# Antibody Fv mutations against cell division protein ZapA

Target, ZapA: MTGSAQQADVEIFGKTYTLVSDRSSDYAREVAEEVTQRMERIAAEKNLADTTKIAMMVAMEIADELMRTRQAGQDRLDATETAGERLKTTIREADG

Starting Fv (each chain numbered sequentially; H: marks heavy-chain residues, L: light-chain residues, and ZapA residues have no prefix): VH: QITLKESGPTLVKPTQTLTLTCTFSGFSLSTSGISASWIRQPPGKALEWLASITHHDTKFNNPSLKSRLTVTKDTSKNQVVLTMTNMDPVDTATYYCARVLLYGDGEHVFDIWGQGTLVTVSS VL: DIQMTQSPSSLSTSVGDRVTITCRASQDIDDKLAWYQQKPGKAPKLLIYAADNLESGVASRFSGSGSGTDFTFTISSLQPEDVATYFCQQHLEIVRTFGQGTKLEIK

Backbone model:
């Protein structure tokens, strides 16, 4: 049962953090790996060694994807009565 | 006390592949927040960064050397290895390994260096 | 790549004198500049990072300042053991680049 808070040690861009979450430690590590992969890609693409700027660029990228995913979910729901249902938050664009 | 030591051949012939090993002592390459780099210095000339490898095995190579460089890490041996293909006399230099901090005000500087090894490329 | 240009290329001065070396970056690097000391036949030694932060164990007579494109390295009172070549290095980009160096000698 994963209803209680758990601690997980994760690595993000070569540094270990302790996270507290109601999700499993395996999920926390998966999310941390996604962030790390984005940071490494942006560092290489931008030739940038400033870790703070890299992290901010990743945050912008993820936020943009989130906003596009929300718009796609909204577009699917305009033809149905279920627009306000919790299920709309699980609909994602396949390109995300 | 943290030390880095470069080892490998000191003389190679043109077209051969150079393999250099850097061994860390007093510090673990698996430590969070650090990585390793290779830098060279031709005699009487400026330092040139070659390649870096992170804790997670992400690699960065100097684009001016294109695909000639491979950097790998063996955490169990506490070693970083540089392979450089198609050596030429212009590659004659002292080759250094160095420790890199990934975070903080000193991020991406070379805070601890090996003593260096001179590699001569000649026929 | 960001080019780093040092001035002067060499300097000869007396023990006790104040020494000033400058470094200019070809583009804005914020405060991401390091200074190294290299004695003949030896590896560089990190002295200063982020323009003005002194590395642990480095003598307080060494200091740095600047931001953007123009940076200054200072030895407040030159000592005999400070004979070396001094390099700046930008640490903003993954492709780290170094200045050509300033050779410091004592008269």
């Amino acid at each position: 049962m994963t209803g209680s808070a758990q601690q997980a040690d994760v690595e993000i861009f070569g540094k270990t953090y302790t996270l507290v979450s109601d999700r499993s430690s395996d999920y926390a590590r998966e999310v941390a790996e996604e962030v790390t992969q984005r940071m490494e890609r942006i560092a290489a693409e931008k030739n940038l060694a400033d870790t703070t700027k890299i992290a901010m660029m990743v945050a912008m990228e993820i936020a943009d994807e989130l906003m596009r995913t929300r718009q796609a979910g909204q577009d699917r729901l305009d033809a149905t009565e279920t627009a306000g249902e919790r299920l709309k938050t699980t609909i994602r664009e396949a390109d995300g | 006390q943290i030390t880095l030591k470069e080892s490998g051949p000191t003389l190679v012939k043109p077209t051969q592949t150079l393999t250099l090993t850097c061994t860390f002592s007093g510090f673990s390459l698996s430590t969070s927040g650090i990585s390793a780099s290779w830098i060279r210095q031709p005699p009487g000339k400026a330092l040139e960064w070659l390649a870096s490898i992170t804790h997670h095995d992400t690699k960065f190579n100097n684009p001016s050397l294109k695909s000639r460089l491979t950097v790998t890490k063996d955490t169990s041996k506490n070693q970083v290895v540089l392979t450089m293909t198609n050596m030429d006399p212009v590659d004659t230099a002292t080759y250094y390994c160095a420790r890199v901090l990934l975070y903080g005000d000193g991020e991406h500087v070379f805070d601890i260096w090996g003593q260096g090894t001179l590699v001569t490329v000649s026929s | 790549d960001i080019q780093m240009t040092q001035s002067p290329s060499s300097l000869s001065t007396s023990v006790g004198d104040r020494v000033t070396i400058t470094c200019r970056a070809s583009q804005d690097i914020d405060d991401k500049l390091a200074w190294y000391q290299q004695k003949p036949g030896k590896a560089p030694k990190l002295l200063i990072y982020a323009a003005d932060n002194l590395e642990s164990g480095v003598a307080s007579r060494f200091s740095g300042s600047g931001s953007g494109t123009d940076f200054t390295f200072t030895i407040s009172s030159l000592q005999p053991e400070d004979v070396a070549t001094y390099f700046c290095q930008q640490h903003l980009e993954i492709v780290r680049t170094f200045g050509q160096g300033t050779k410091l000698e004592i008269k």

All structures and binding outcomes below were computed rather than measured.

## Trial 1: L:I94E

In CDR-L3, L:Ile94 lay against Ala43, Asn47, Leu48 and Ala49, with its backbone hydrogen-bonded to Asn47. Predicted binding after L:I94E was far worse than that of the parent sequence, meaning the best design so far. The variant could not be placed reliably on ZapA, but a charged glutamate probably suited this largely nonpolar patch poorly.

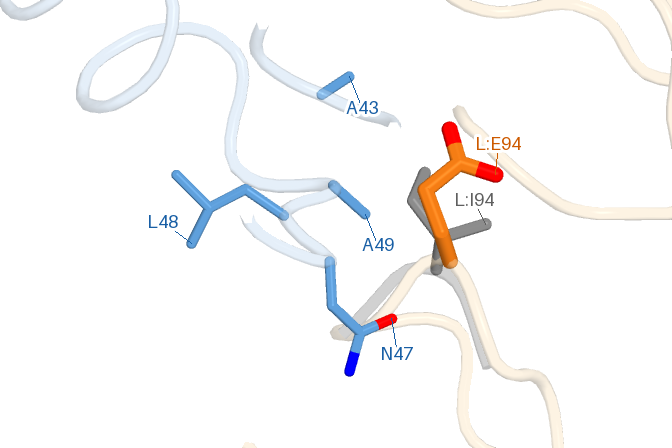
L:I94E beside Ala43, Asn47, Leu48 and Ala49, with the old side chain gray, the new one orange and target residues blue. Only one of the repeated predictions is pictured each time, with dashes for its possible hydrogen bonds; only those that persist from model to model count as bonds in the text.

## Trial 2: H:G33L + L:E93S

H:Gly33 in CDR-H1 shared a backbone hydrogen bond with Gly14, while L:Glu93 in CDR-L3 touched and hydrogen-bonded to Asn47. The Fv carrying H:G33L + L:E93S was predicted to greatly underperform the parent sequence. No dependable structure emerged. Leucine may have crowded the close backbone approach, though neither mutation was tested alone.

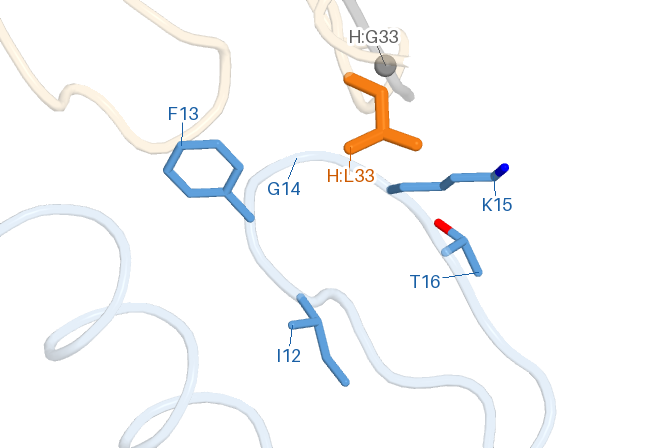
H:G33L overlaid on the parent pose, near target residues Ile12 to Thr16.

## Trial 3: H:S32M + H:L102Y

H:Ser32 in CDR-H1 hydrogen-bonded to the backbones of Gly14 and Thr16 and touched Lys15. The backbone of H:Leu102 in CDR-H3 bonded to Thr51. H:S32M + H:L102Y was modelled as detrimental to binding relative to the parent sequence. The new contacts were uncertain, and either larger side chain could have been hard to accommodate.

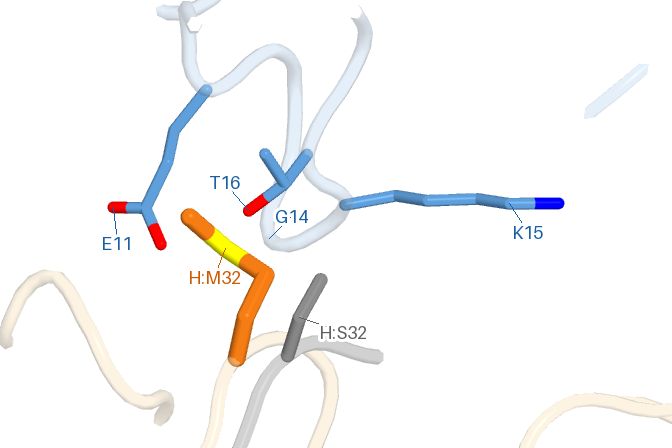
H:S32M overlaid on the parent pose, near Glu11, Gly14, Lys15 and Thr16.

## Trial 4: H:S32Y + H:H56Y

Tyrosines replaced H:Ser32, which contacted Gly14, Lys15 and Thr16, and H:His56 in CDR-H2, which rested against Glu11. The pair was expected to weaken the complex severely. With no trustworthy pose, crowding by one or both rings remained only a possible explanation.

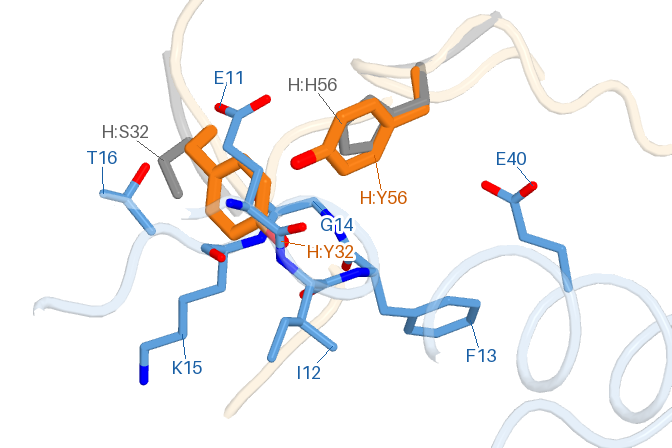
H:S32Y + H:H56Y overlaid on the parent pose, near Glu11 to Thr16 and Glu40.

## Trial 5: H:G104D + L:E93Y

H:Gly104 in CDR-H3 had no lasting contact with ZapA, and L:Glu93 engaged Asn47. Per the model, H:G104D + L:E93Y probably boosted affinity, and both mutations entered the parent sequence.

H:Asp104 formed a salt bridge and a backbone hydrogen bond with Lys15, while L:Tyr93 lay across Asn47 and Leu48. Nearby, H:Gly106 replaced H:Leu102 as a backbone partner of Thr51 and L:Leu92 gained contact with Asp50, although H:Ser32 lost its bond to Thr16 and H:His55 its packing against Glu11. Charge pairing and broader loop coverage may each have helped, but their effects were not separated.

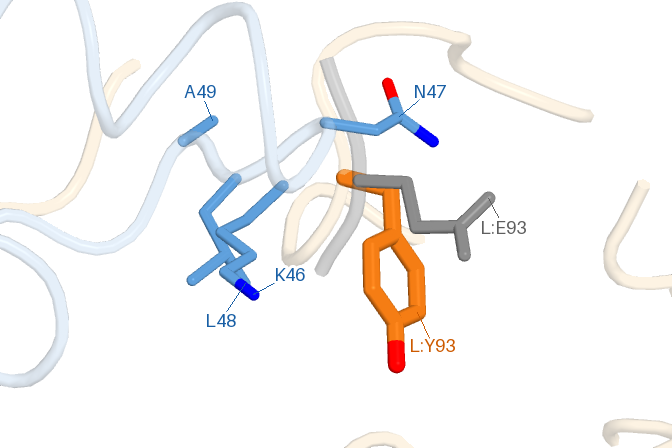
L:E93Y beside Lys46, Asn47, Leu48 and Ala49.

## Trial 6: H:H108L

In the updated parent sequence, H:His108 in CDR-H3 hydrogen-bonded to Thr51. Computed binding was better after H:H108L, which was carried forward. The leucine packed against Ala49 and Thr51, suggesting that their methyl groups favored a nonpolar neighbor over a polar ring.

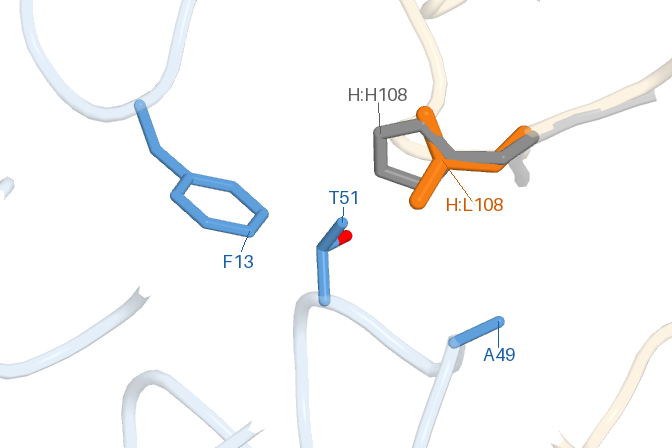
H:H108L near Phe13, Ala49 and Thr51.

## Trial 7: L:K32D

L:Lys32 in CDR-L1 only grazed Asp50. With L:K32D, the Fv underperformed the parent sequence in predicted binding. The aspartate put a negative charge near Asp50, as L:Asp30 already did. Repulsion probably outweighed the added backbone bond between H:Gly106 and Thr51 and the new contact between L:Leu92 and Lys53.

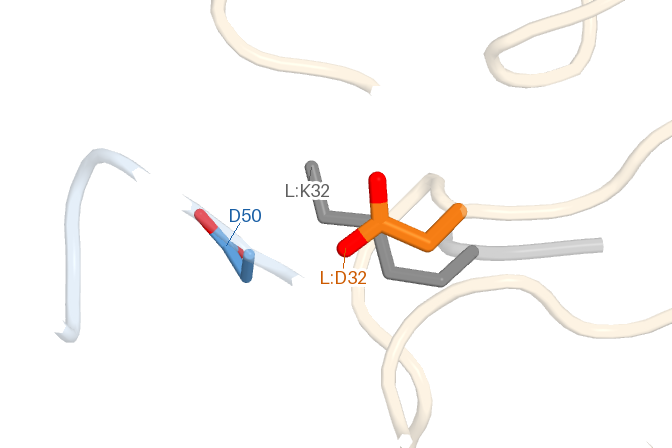
L:K32D beside Asp50.

## Trial 8: H:H56R

H:His56 now rested against Glu40. H:H56R was predicted to benefit binding and joined the parent sequence. The arginine formed salt bridges with Glu33 and Glu40 and packed against Thr36 and Glu40, while H:His55 gained a hydrogen bond to Glu11. A long, positive side chain likely suited two acidic residues lying two turns apart on one helix face.

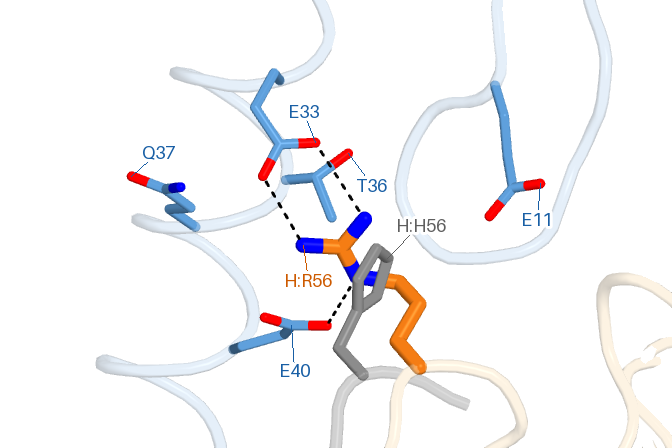
H:H56R among Glu11, Glu33, Thr36, Gln37 and Glu40.

## Trial 9: H:S32R + H:L102V

At this stage H:Ser32 hydrogen-bonded to Glu11 and touched Gly14, and H:Leu102 lay against Gly14 and Lys15. H:S32R + H:L102V was expected to leave the complex much weaker. H:Arg32 made a salt bridge with Glu11, but the shorter H:Val102 merely brushed Phe13, Gly14 and Lys15. Lost packing was a plausible cause, though the arginine's bulk could also have contributed.

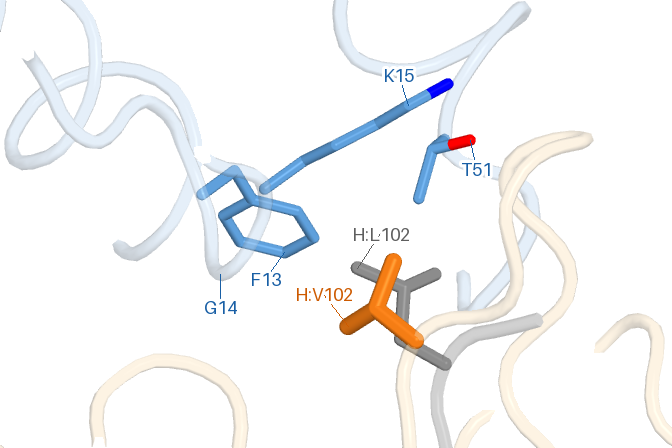
H:L102V near Phe13, Gly14, Lys15 and Thr51.

## Trial 10: L:R96F

L:Arg96 in CDR-L3 had only marginal contact with Ala49. According to the model, L:R96F sharply lowered affinity. No reliable pose was obtained, and so small an original contact did not explain the loss.

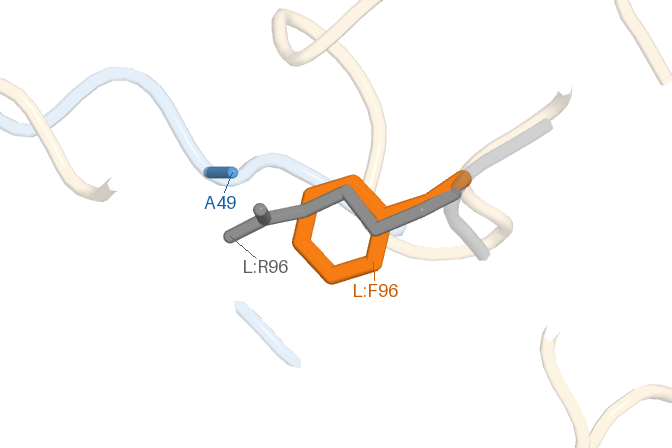
L:R96F near Ala49.

## Trial 11: H:L102N

Asparagine replaced H:Leu102, which packed against Gly14 and Lys15. Modelled binding was far worse than that of the parent sequence. H:Asn102 made no stable target contact and H:Leu108 lost Thr51, although L:Leu92 picked up Leu48. Because asparagine is close to leucine in size, the loss of nonpolar surface was the likely problem.

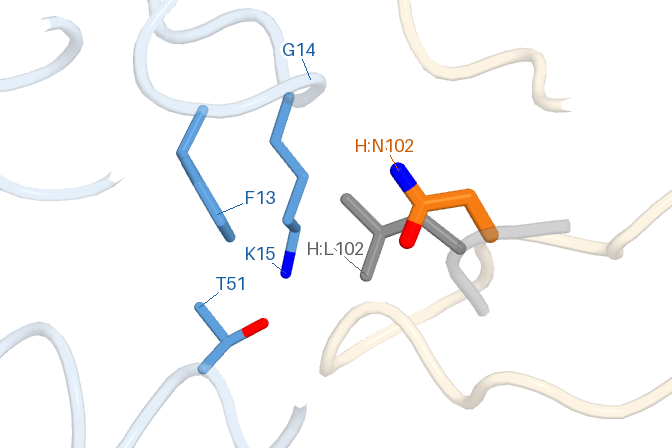
H:L102N near Phe13, Gly14, Lys15 and Thr51.

## Trial 12: L:Y93R

L:Tyr93 covered Asn47 and Leu48. The Fv carrying L:Y93R roughly matched the parent sequence in predicted binding, and tyrosine was retained. The arginine packed against Asn47 alone, which suggested that this position's contact with Leu48 was dispensable.

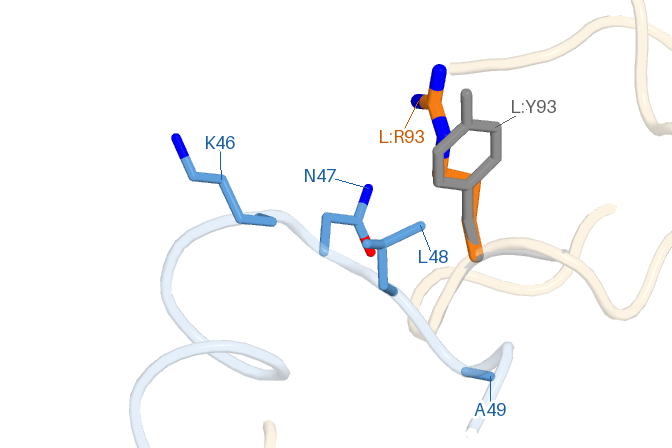
L:Y93R beside Lys46, Asn47, Leu48 and Ala49.

## Trial 13: H:R56H + L:V95T

H:Arg56 bridged Glu33 and Glu40, while L:Val95 in CDR-L3 held Asn47 through packing and a backbone hydrogen bond. H:R56H + L:V95T was computed to be detrimental to binding. The histidine touched and hydrogen-bonded to Glu40 but made neither salt bridge. The threonine kept the backbone bond and traded packing for another hydrogen bond to Asn47. Given trial 8, losing arginine probably contributed, while the threonine's effect remained unknown.

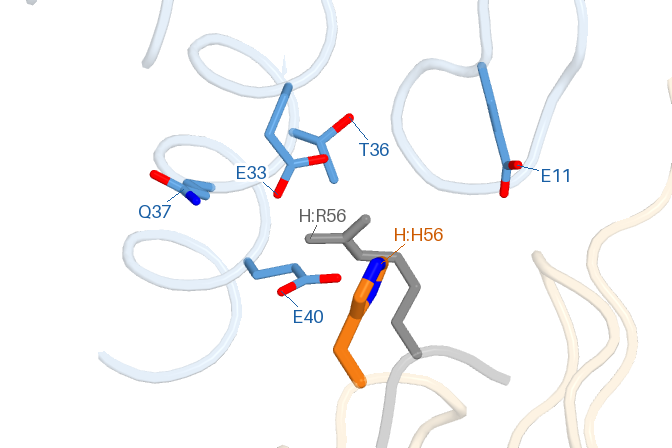
H:R56H among Glu11, Glu33, Thr36, Gln37 and Glu40.

## Trial 14: H:L102S

Serine took the place of H:Leu102 against Gly14 and Lys15. This mutation was expected to weaken the complex greatly. H:Ser102 had no persistent target contact, H:Asp104 lost its backbone bond to Lys15, and H:Leu108 came away from Thr51. New packing by H:Tyr103 against Phe13, and by H:Asp104 against Gly14 and Lys15, apparently could not replace the leucine's nonpolar bulk.

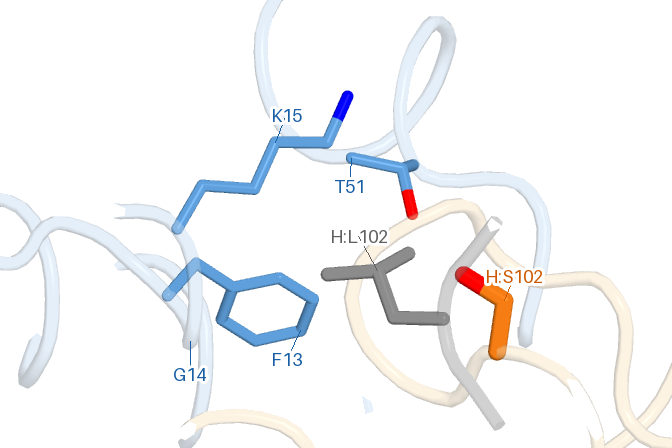
H:L102S near Phe13, Gly14, Lys15 and Thr51.

## Trial 15: L:L92I

L:Leu92 in CDR-L3 touched Asp50 and shared a backbone hydrogen bond with Ala49. Per the model, L:L92I left affinity about the same, so leucine stayed. The isoleucine made backbone bonds with both Ala49 and Asp50. Reliance on main-chain contacts may explain why the change in branching was tolerated.

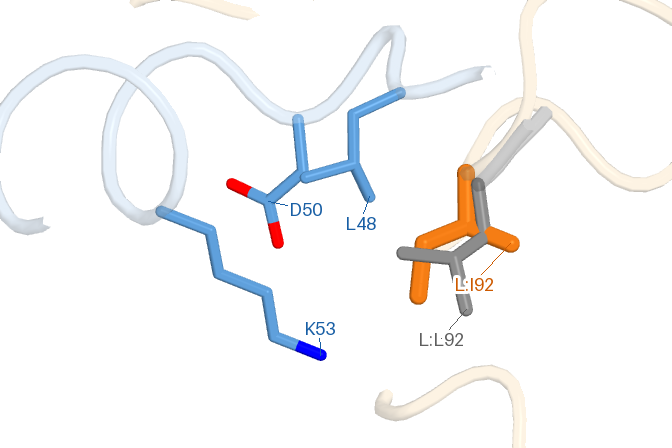
L:L92I near Leu48, Asp50 and Lys53.

## Trial 16: H:R56S

H:Arg56 paired with Glu33 and Glu40 and lay against Thr36. Predicted binding after H:R56S was far worse than that of the parent sequence. The serine made only a hydrogen bond to Glu40, and the bonds from H:Gly33 to Gly14 and H:His55 to Glu11 disappeared. A short, neutral side chain probably could not anchor this side of the interface.

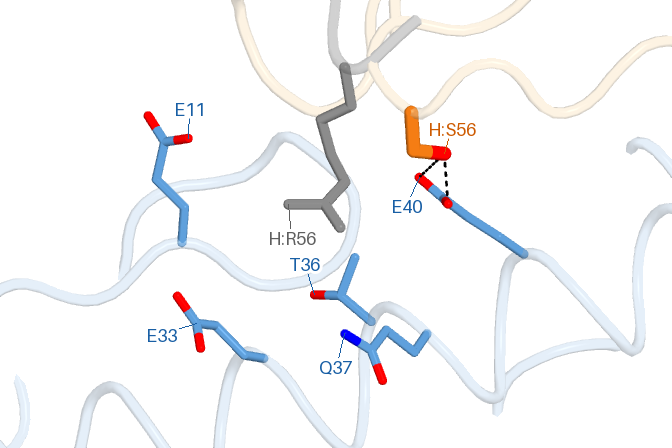
H:R56S among Glu11, Glu33, Thr36, Gln37 and Glu40.

## Final design: H:H56R + H:G104D + H:H108L + L:E93Y

The best design combined the mutations from trials 5, 6 and 8. Its predicted binding was far better than that of the starting Fv, with moderate confidence in the modelled interface.

Final Fv: VH: QITLKESGPTLVKPTQTLTLTCTFSGFSLSTSGISASWIRQPPGKALEWLASITHRDTKFNNPSLKSRLTVTKDTSKNQVVLTMTNMDPVDTATYYCARVLLYDDGELVFDIWGQGTLVTVSS VL: DIQMTQSPSSLSTSVGDRVTITCRASQDIDDKLAWYQQKPGKAPKLLIYAADNLESGVASRFSGSGSGTDFTFTISSLQPEDVATYFCQQHLYIVRTFGQGTKLEIK

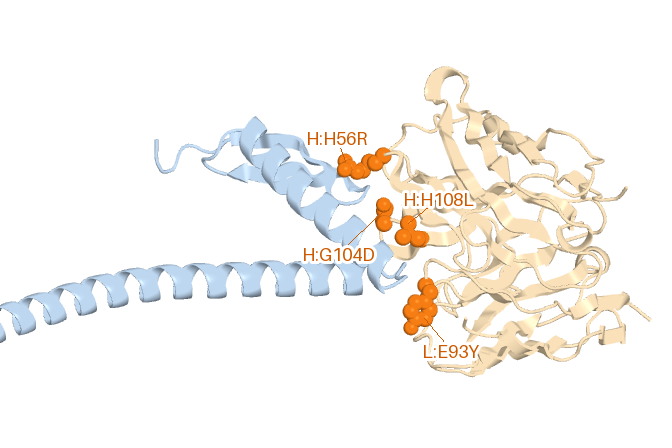
The final complex, with ZapA pale blue, the Fv pale orange and side chains that differ from the start as orange spheres.

## What the predictions favored

On the heavy chain, the predictions favored a long, positive side chain, H:Arg56, spanning Glu33 and Glu40. They also favored nonpolar packing by H:Leu102 against Gly14 and Lys15, and by H:Leu108 against Ala49 and Thr51. Acidic H:Asp104 appeared to suit Lys15, though it was introduced only alongside L:Tyr93 and kept just its backbone bond in the final model.

On the light chain, hydrophobic L:Ile94 and backbone bonds from L:Leu92, L:Ile94 and L:Val95 held the target loop from Asn47 to Ala49. L:Ile92 and L:Arg93 were tolerated alternatives.

The predictions disfavored acidic replacements for L:Ile94 or L:Lys32, small polar replacements for H:Leu102, shortening H:Arg56, and phenylalanine in place of L:Arg96. Enlarging H:Ser32 or H:Gly33 also looked unfavorable, although that evidence came only from paired mutations.